A phenylalanine at the end of a loop rich in proline and glycine marks this site on YkuD, a putative L,D-transpeptidase from Bacillus subtilis. The binder is a nanobody. All structures and binding effects here are computed, not measured.

Target sequence: MLTYQVKQGDTLNSIAADFRISTAALLQANPSLQAGLTAGQSIVIPGLPDPYTIPYHIAVSIGAKTLTLSLNNRVMKTYPIAVGKILTQTPTGEFYIINRQRNPGGPFGAYWLSLSKQHYGIHGTNNPASIGKAVSKGCIRMHNKDVIELASIVPNGTRVTINR

Starting nanobody: QWQLVESGGGLVQAGGSLRLSCTASGFTERLDLMGWYRQTAGNEREWVAFIRTDGTTWYADSVKGRFTISRDNAKNTVYLQMNSLKPEDTAVYYCAARMEGWGPSDQYWGQGTPVTVSS

Structure prediction before any mutation:
């Protein structure tokens, strides 16, 4: 199962929201959390595999506006992406793919992949002209064909590193 | 306590029209995307139409040109005008709503309103 290292400023509610699980499920998987939450503590996220059993890694460069897929630390493919505007920048750090929805409707194009950050994801678009630009409210946009391909390759639990 | 309450479903003959409405109440934050899904027995819910607070709309291909979504932000109400109805539009129609910035996995659901289109 995925283990998460608690960061300064995290709460039980914020971690549950980021991983789209209930606080009850998080407490049930981690009985010690009834005594409180401590930065640096490792906790189990139920419903997700150990990410280090997954040979894929996704690296996002905000500055280059690229998403790079690696298999066993070797680059397989690099995709162009849209990222957040200056005032609504795409968050940096280490995340995981935690769930997904084919054909989500609305502004999300052909596929949605949730990141372990509340409200953020990797998704398609019906506005391909936006790809290569910093124009979103923070989500990572891909061409529909690219996000469909990515979703067919990587499982939930896949690590996503987002850098400037 | 939040609620999404649908109304306007019923029985109609093919070629006819219905207007669904969904009123949101009891939410502490503004609902940005509101819209409709539908579900037939034994199948997954499929999206139908969405509208954002700024008036931007999205339609599934199967309903484009026949259905129109609209919204009254002051009343927190979304409407679905369904024209030229076909028997394949028979389903339970669910209102769905999302806060600003939410993805599709983080949405609220109404209880559903059944629509039957007879041939």
């Amino acid at each position: 199962m995925l283990t998460y290292q608690v960061k300064q400023g995290d709460t039980l509610n914020s971690i549950a929201a980021d991983f789209r699980i209930s606080t009850a499920a998080l407490l049930q998987a981690n009985p010690s959390l009834q005594a409180g939450l401590t930065a640096g503590q490792s906790i189990v996220i139920p419903g997700l595999p150990d990410p280090y059993t997954i040979p894929y890694h996704i690296a996002v460069s905000i500055g280059a506006k690229t998403l790079t897929l690696s298999l066993n630390n070797r680059v397989m493919k690099t995709y162009p992406i849209a990222v957040g505007k200056i005032l609504t920048q795409t968050p940096t750090g280490e995340f995981y793919i935690i769930n997904r929805q084919r054909n989500p409707g609305g502004p999300f194009g052909a596929y949605w992949l949730s990141l372990s950050k509340q409200h953020y994801g990797i998704h398609g678009t019906n506005n391909p002209a936006s790809i290569g630009k910093a124009v979103s409210k923070g989500c990572i946009r891909m061409h529909n064909k690219d996000v469909i391909e990515l979703a067919s390759i990587v499982p939930n639990g896949t690590r996503v590193t987002i850098n400037r | 306590q939040w609620q999404l309450v649908e109304s306007g479903g019923g029985l109609v003959q093919a070629g006819g029209s219905l207007r669904l409405s969904c009123t949101a109440s009891g939410f502490t934050e503004r609902l940005d995307l509101m819209g409709w899904y539908r579900q037939t027995a034994g199948n997954e819910r499929e999206w139908v139409a969405f509208i954002r607070t700024d008036g931007t709309t999205w339609y599934a291909d199967s309903v484009k040109g026949r259905f129109t979504i609209s919204r009254d932000n002051a009343k927190n109400t979304v409407y679905l005008q369904m024209n030229s109805l076909k028997p394949e539009d028979t389903a339970v129609y669910y209102c769905a709503a999302r806060m600003e910035g939410w993805g599709p996995s983080d949405q609220y659901w109404g209880q559903g309103t059944p629509v039957t289109v007879s041939s």

Numbering runs sequentially along each chain, not by an antibody scheme. At the start, the binder's L33, W47 and W58 lie along target G105, G106 and P107. In CDR3, binder P104 rests against target Q101, F108, W112 and the target's own P104. Binder W102 meets target H119, while binder E100 and D106 form salt bridges with target K137 and R20, respectively.

What does the binder mutation W102S do in CDR3? Predicted binding is essentially unchanged. Serine gives up the ring's packing against target H119 but still hydrogen-bonds to it, and binder Y37 gains bonds to target Q101 and P104. The large ring seems dispensable here. The starting design remains the incumbent, the best so far and the basis for the next candidate.

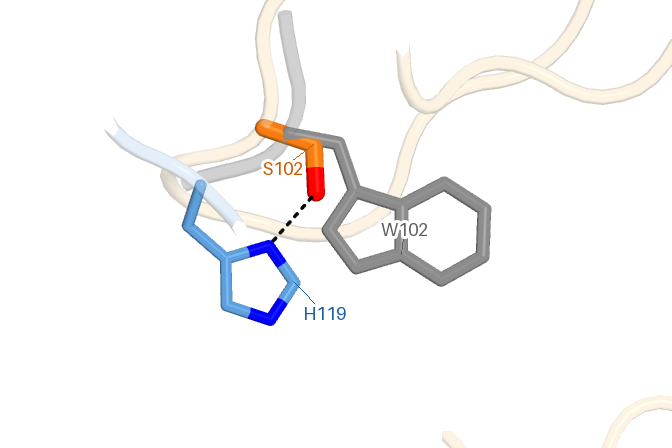
W102S is shown beside target H119, with the old side chain gray, the new one orange and target residues blue. Only one of the repeated predictions is pictured each time, with dashes for its possible hydrogen bonds; only those that persist from model to model count as bonds in the text.

How does T53S in CDR2 fare? It is predicted to be harmless, though it is not kept. Neither threonine nor serine steadily touches the target. Elsewhere, binder Y37 gains hydrogen bonds and binder E44 pairs with target R102, while the salt bridge to target K137 disappears.

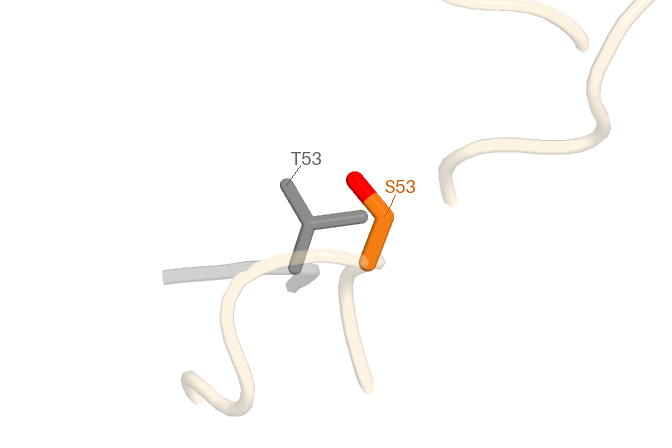
T53S is shown, with no target residue near enough to draw.

What about P104G with D106R, both in CDR3? This candidate ranks lower and is dropped. It has no reliable modelled placement, so only the old contacts offer clues. Glycine lacks the ring that lay against target F108 and W112, and arginine puts a positive charge where aspartate paired with target R20. Either could be costly.

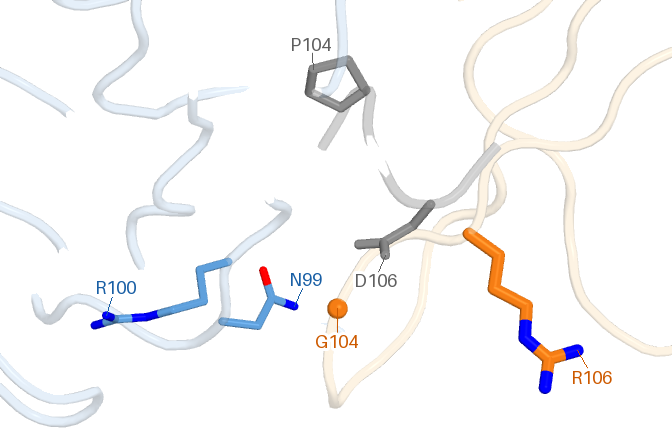
P104G and D106R appear with target N99 and R100, the old binder overlaid on the new pose.

What follows from R52I in CDR2 with E100Y and G103L in CDR3? Predicted binding is about the same, and the incumbent stays. The nanobody sits differently: I52 meets target K137, Y100 trades the salt bridge with that lysine for packing against target F108, and L103 reaches target N99, R100 and W112. The added packing may simply offset what the old arrangement offered.

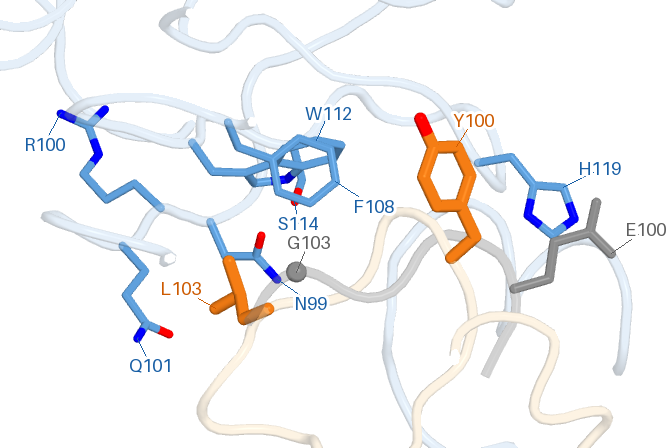
G103L and E100Y appear near target N99, F108, W112 and H119, the old binder overlaid on the new pose.

Suppose T53S is paired with R98I in CDR3? Predicted binding is greatly improved, and both mutations are carried forward. Arginine only grazed target F108, whereas isoleucine packs against it, a natural pairing of branched hydrocarbon and aromatic ring. Binder Y37 and W47 also gain contacts, although W102 loses its hydrogen bond to target H119. Since T53S alone made no difference and S53 still has no steady partner, R98I is the likely cause.

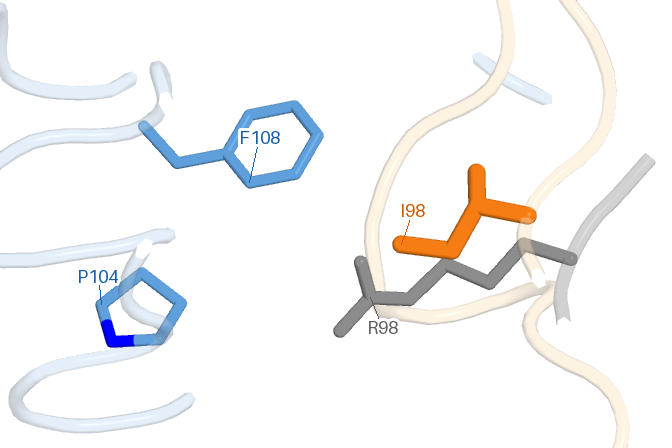
R98I is shown with target P104 and F108.

How do W58Y in CDR2 and S105A in CDR3 compare with the incumbent? The calculation disfavors them, and neither is kept. Tyrosine still covers target G106 and P107 and adds N126, but loses tryptophan's hydrogen bond to the G106 backbone. Alanine exchanges serine's bond to target R20 for contact with W112. Binder Y37 and F50 also lose contacts. The new packing may not repay the lost bonds, but the two mutations cannot be judged separately.

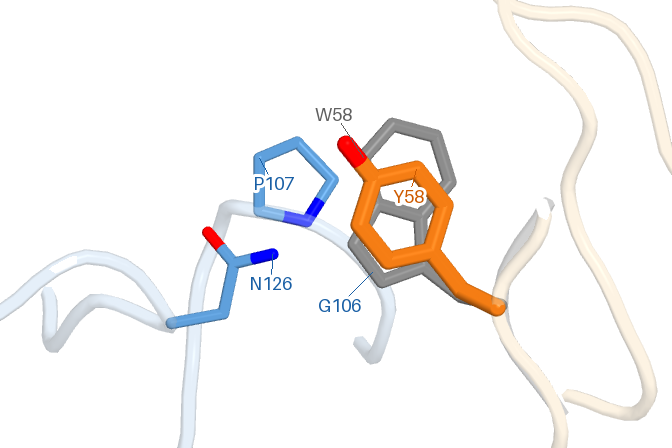
W58Y is shown with target G106, P107 and N126.

What happens with L31I in CDR1 plus D106E and Q107R in CDR3? The candidate ranks higher and becomes the incumbent. The longer glutamate gives up the salt bridge to target R20, stays on H119 and adds a hydrogen bond to Q118. Arginine bonds to target Q101, which glutamine hardly reached, while binder Y37 and W58 each lose a bond. Position 31 has no steady contact before or after. Longer reach in CDR3 plausibly helps, though no mutation is isolated.

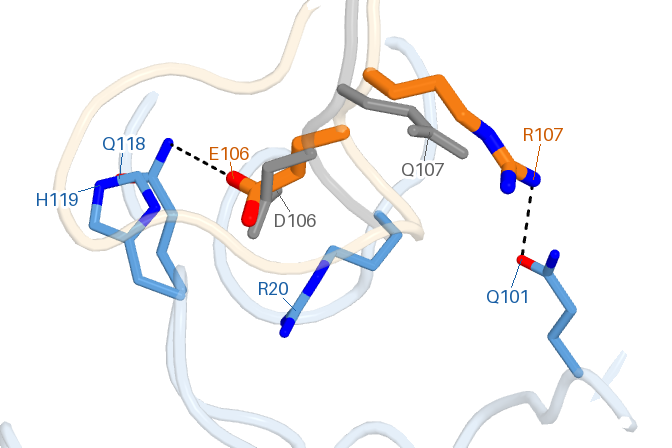
D106E and Q107R are shown with target R20, Q101, Q118 and H119.

What comes of L33W in CDR1 with E100W and P104F in CDR3? Predicted binding is sharply reduced, so the incumbent stands. Binder L33 had touched target P107 and F108, E100 had paired with target K137, and the proline had fitted against target P104, F108 and W112. The new complex is too uncertain to interpret, but these bulky rings may crowd a close fit.

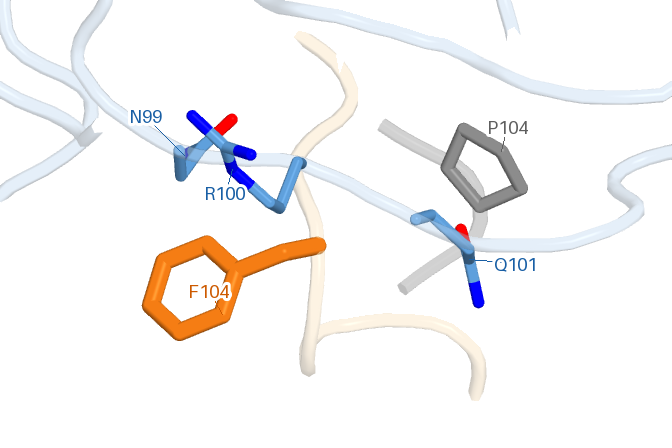
Binder P104F appears with target N99, R100 and Q101, the old binder overlaid on the new pose.

And S105A with E106T in CDR3? The pair ranks about level and is not adopted. Alanine leaves target R20 for N99 and R100, and threonine loses the bonds to target Q118 and H119. The nanobody shifts, with binder E44 pairing with target R102 and binder G101 bonding backbone to backbone with target H119. These gains may compensate, even as binder I98 leaves target F108.

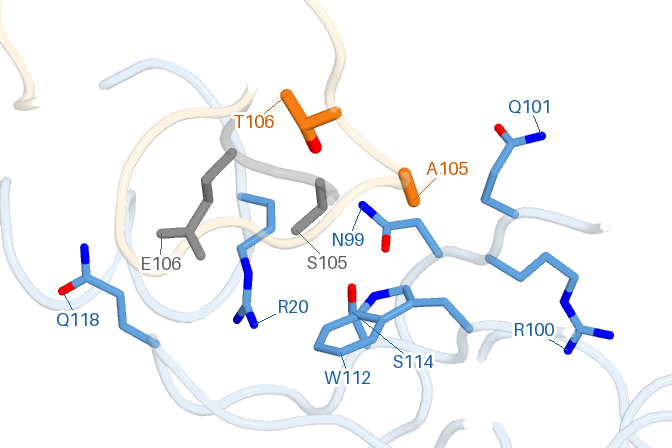
S105A and E106T are shown near target R20, N99, R100 and Q118.

Where do the CDR3 mutations P104L and E106A rank? Far lower, and they are discarded. Leucine keeps proline's partners and adds target Q101, but alanine loses target Q118 and H119, and binder I98 comes off target F108. Because the previous candidate tolerated similar losses, suspicion falls on replacing proline, whose ring may hold CDR3 in shape. The contacts alone do not settle it.

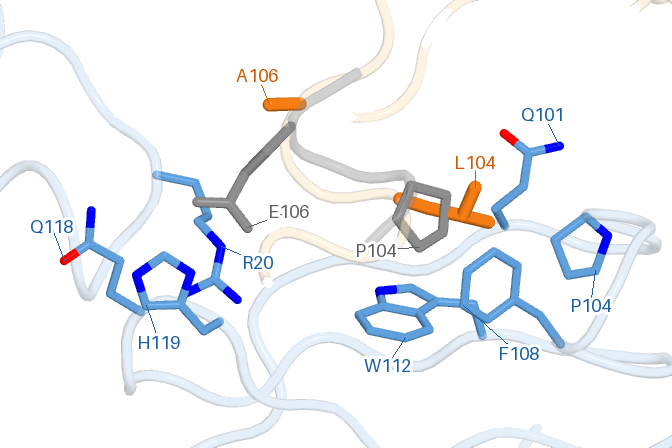
Binder P104L and E106A are shown near target P104, F108, W112, Q118 and H119.

What is the effect of W102N, S105N and R107H, all in CDR3? They are strongly disfavored by the calculation and left behind. N102 keeps a hydrogen bond to target H119 without the packing, N105 moves from target R20 to N99 and R100, and H107 scarcely reaches target Q101. Binder E106 also loses its bonds to target Q118 and H119. Serine was tolerated at 102 earlier, so the cost may lie in the combined disturbance.

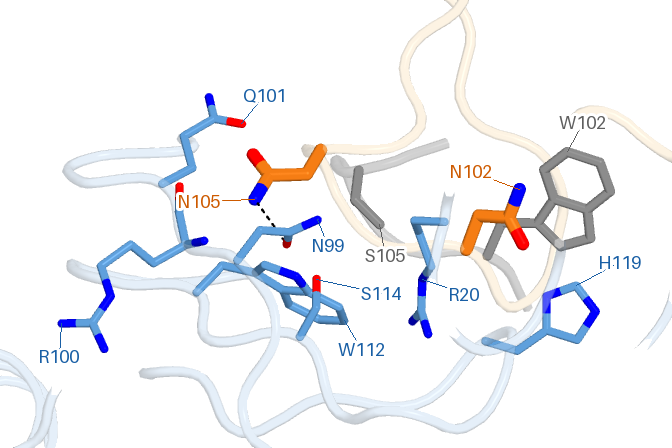
S105N and W102N are shown near target R20, N99, R100 and H119.

How does CDR2 respond to F50H and W58L? Predicted binding is much reduced, and the incumbent is retained. The original rings covered target G105, G106 and P107, where glycine leaves the backbone open to flat side chains. No dependable placement emerges, but a more polar histidine and a nonaromatic leucine probably cover this stretch poorly.

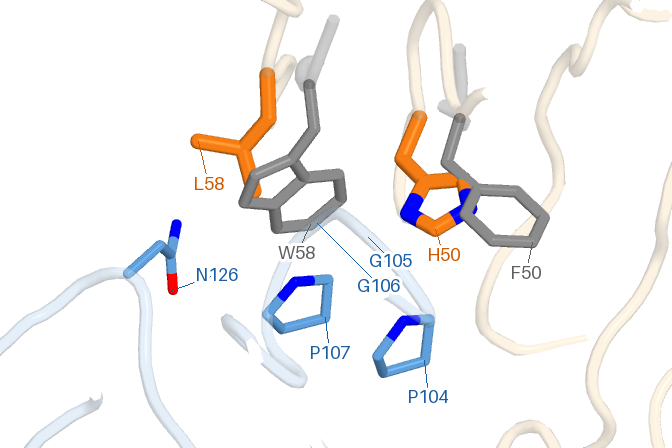
W58L and F50H are shown near target G105, G106, P107 and N126.

What does S105T do alone in CDR3? It is predicted to be slightly helpful and is kept. The hydroxyl's hydrogen bond moves from target R20 to S114, and the side chain now packs against target N99, perhaps thanks to its added methyl group. Binder Y37 regains its bond to target Q101, while E106 loses its bond to target Q118.

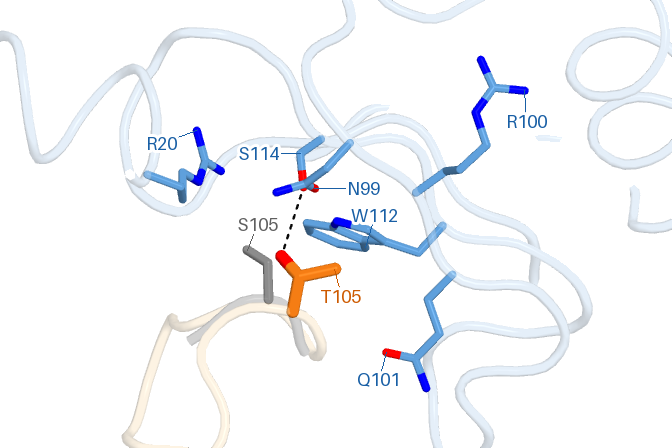
S105T is shown near target R20, N99, W112 and S114.

What if CDR3 takes T105D, E106D and R107Q together? Predicted binding is practically unchanged, so the incumbent holds. D105 forms a salt bridge with target R20 and hydrogen bonds with W112 and S114. Meanwhile, D106 bonds to target H119 without packing against it, and Q107 loses the bond to target Q101. Gains and losses appear to cancel.

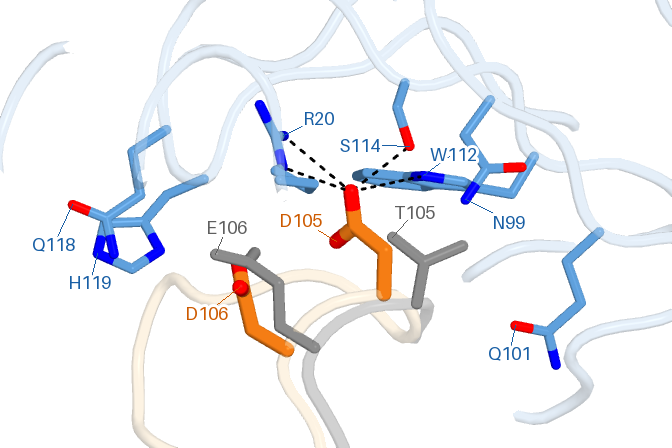
T105D and E106D are shown near target R20, W112, S114 and H119.

The best design overall carries L31I, T53S, R98I, S105T, D106E and Q107R. It ranks far higher than the start, and its interface is predicted with confidence.

Final nanobody: QWQLVESGGGLVQAGGSLRLSCTASGFTERIDLMGWYRQTAGNEREWVAFIRSDGTTWYADSVKGRFTISRDNAKNTVYLQMNSLKPEDTAVYYCAAIMEGWGPTERYWGQGTPVTVSS

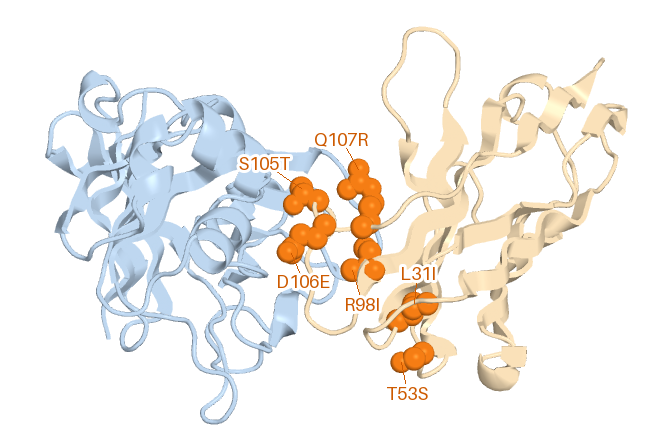
The final complex has the target in pale blue and the binder in pale orange, with side chains that differ from the start as orange spheres.

The predictions favor a binder that surrounds target F108 with modestly sized nonpolar side chains: isoleucine at 98, the best-supported gain, alongside leucine at 33 and proline at 104. They also favor flat aromatic faces from binder W47, F50 and W58 along the target's proline and glycine loop, with binder Y37 supplying hydrogen bonds.

The polar edge allows more choice. Threonine at binder 105 has a small predicted advantage over serine near target N99 and S114. Binder W102 and E106 suit target H119, and binder R107 suits target Q101, though some candidates replace them at no computed cost. The changes to avoid, each seen only in combinations, are replacing binder P104, loading the central contacts with large rings, and giving up F50 or W58.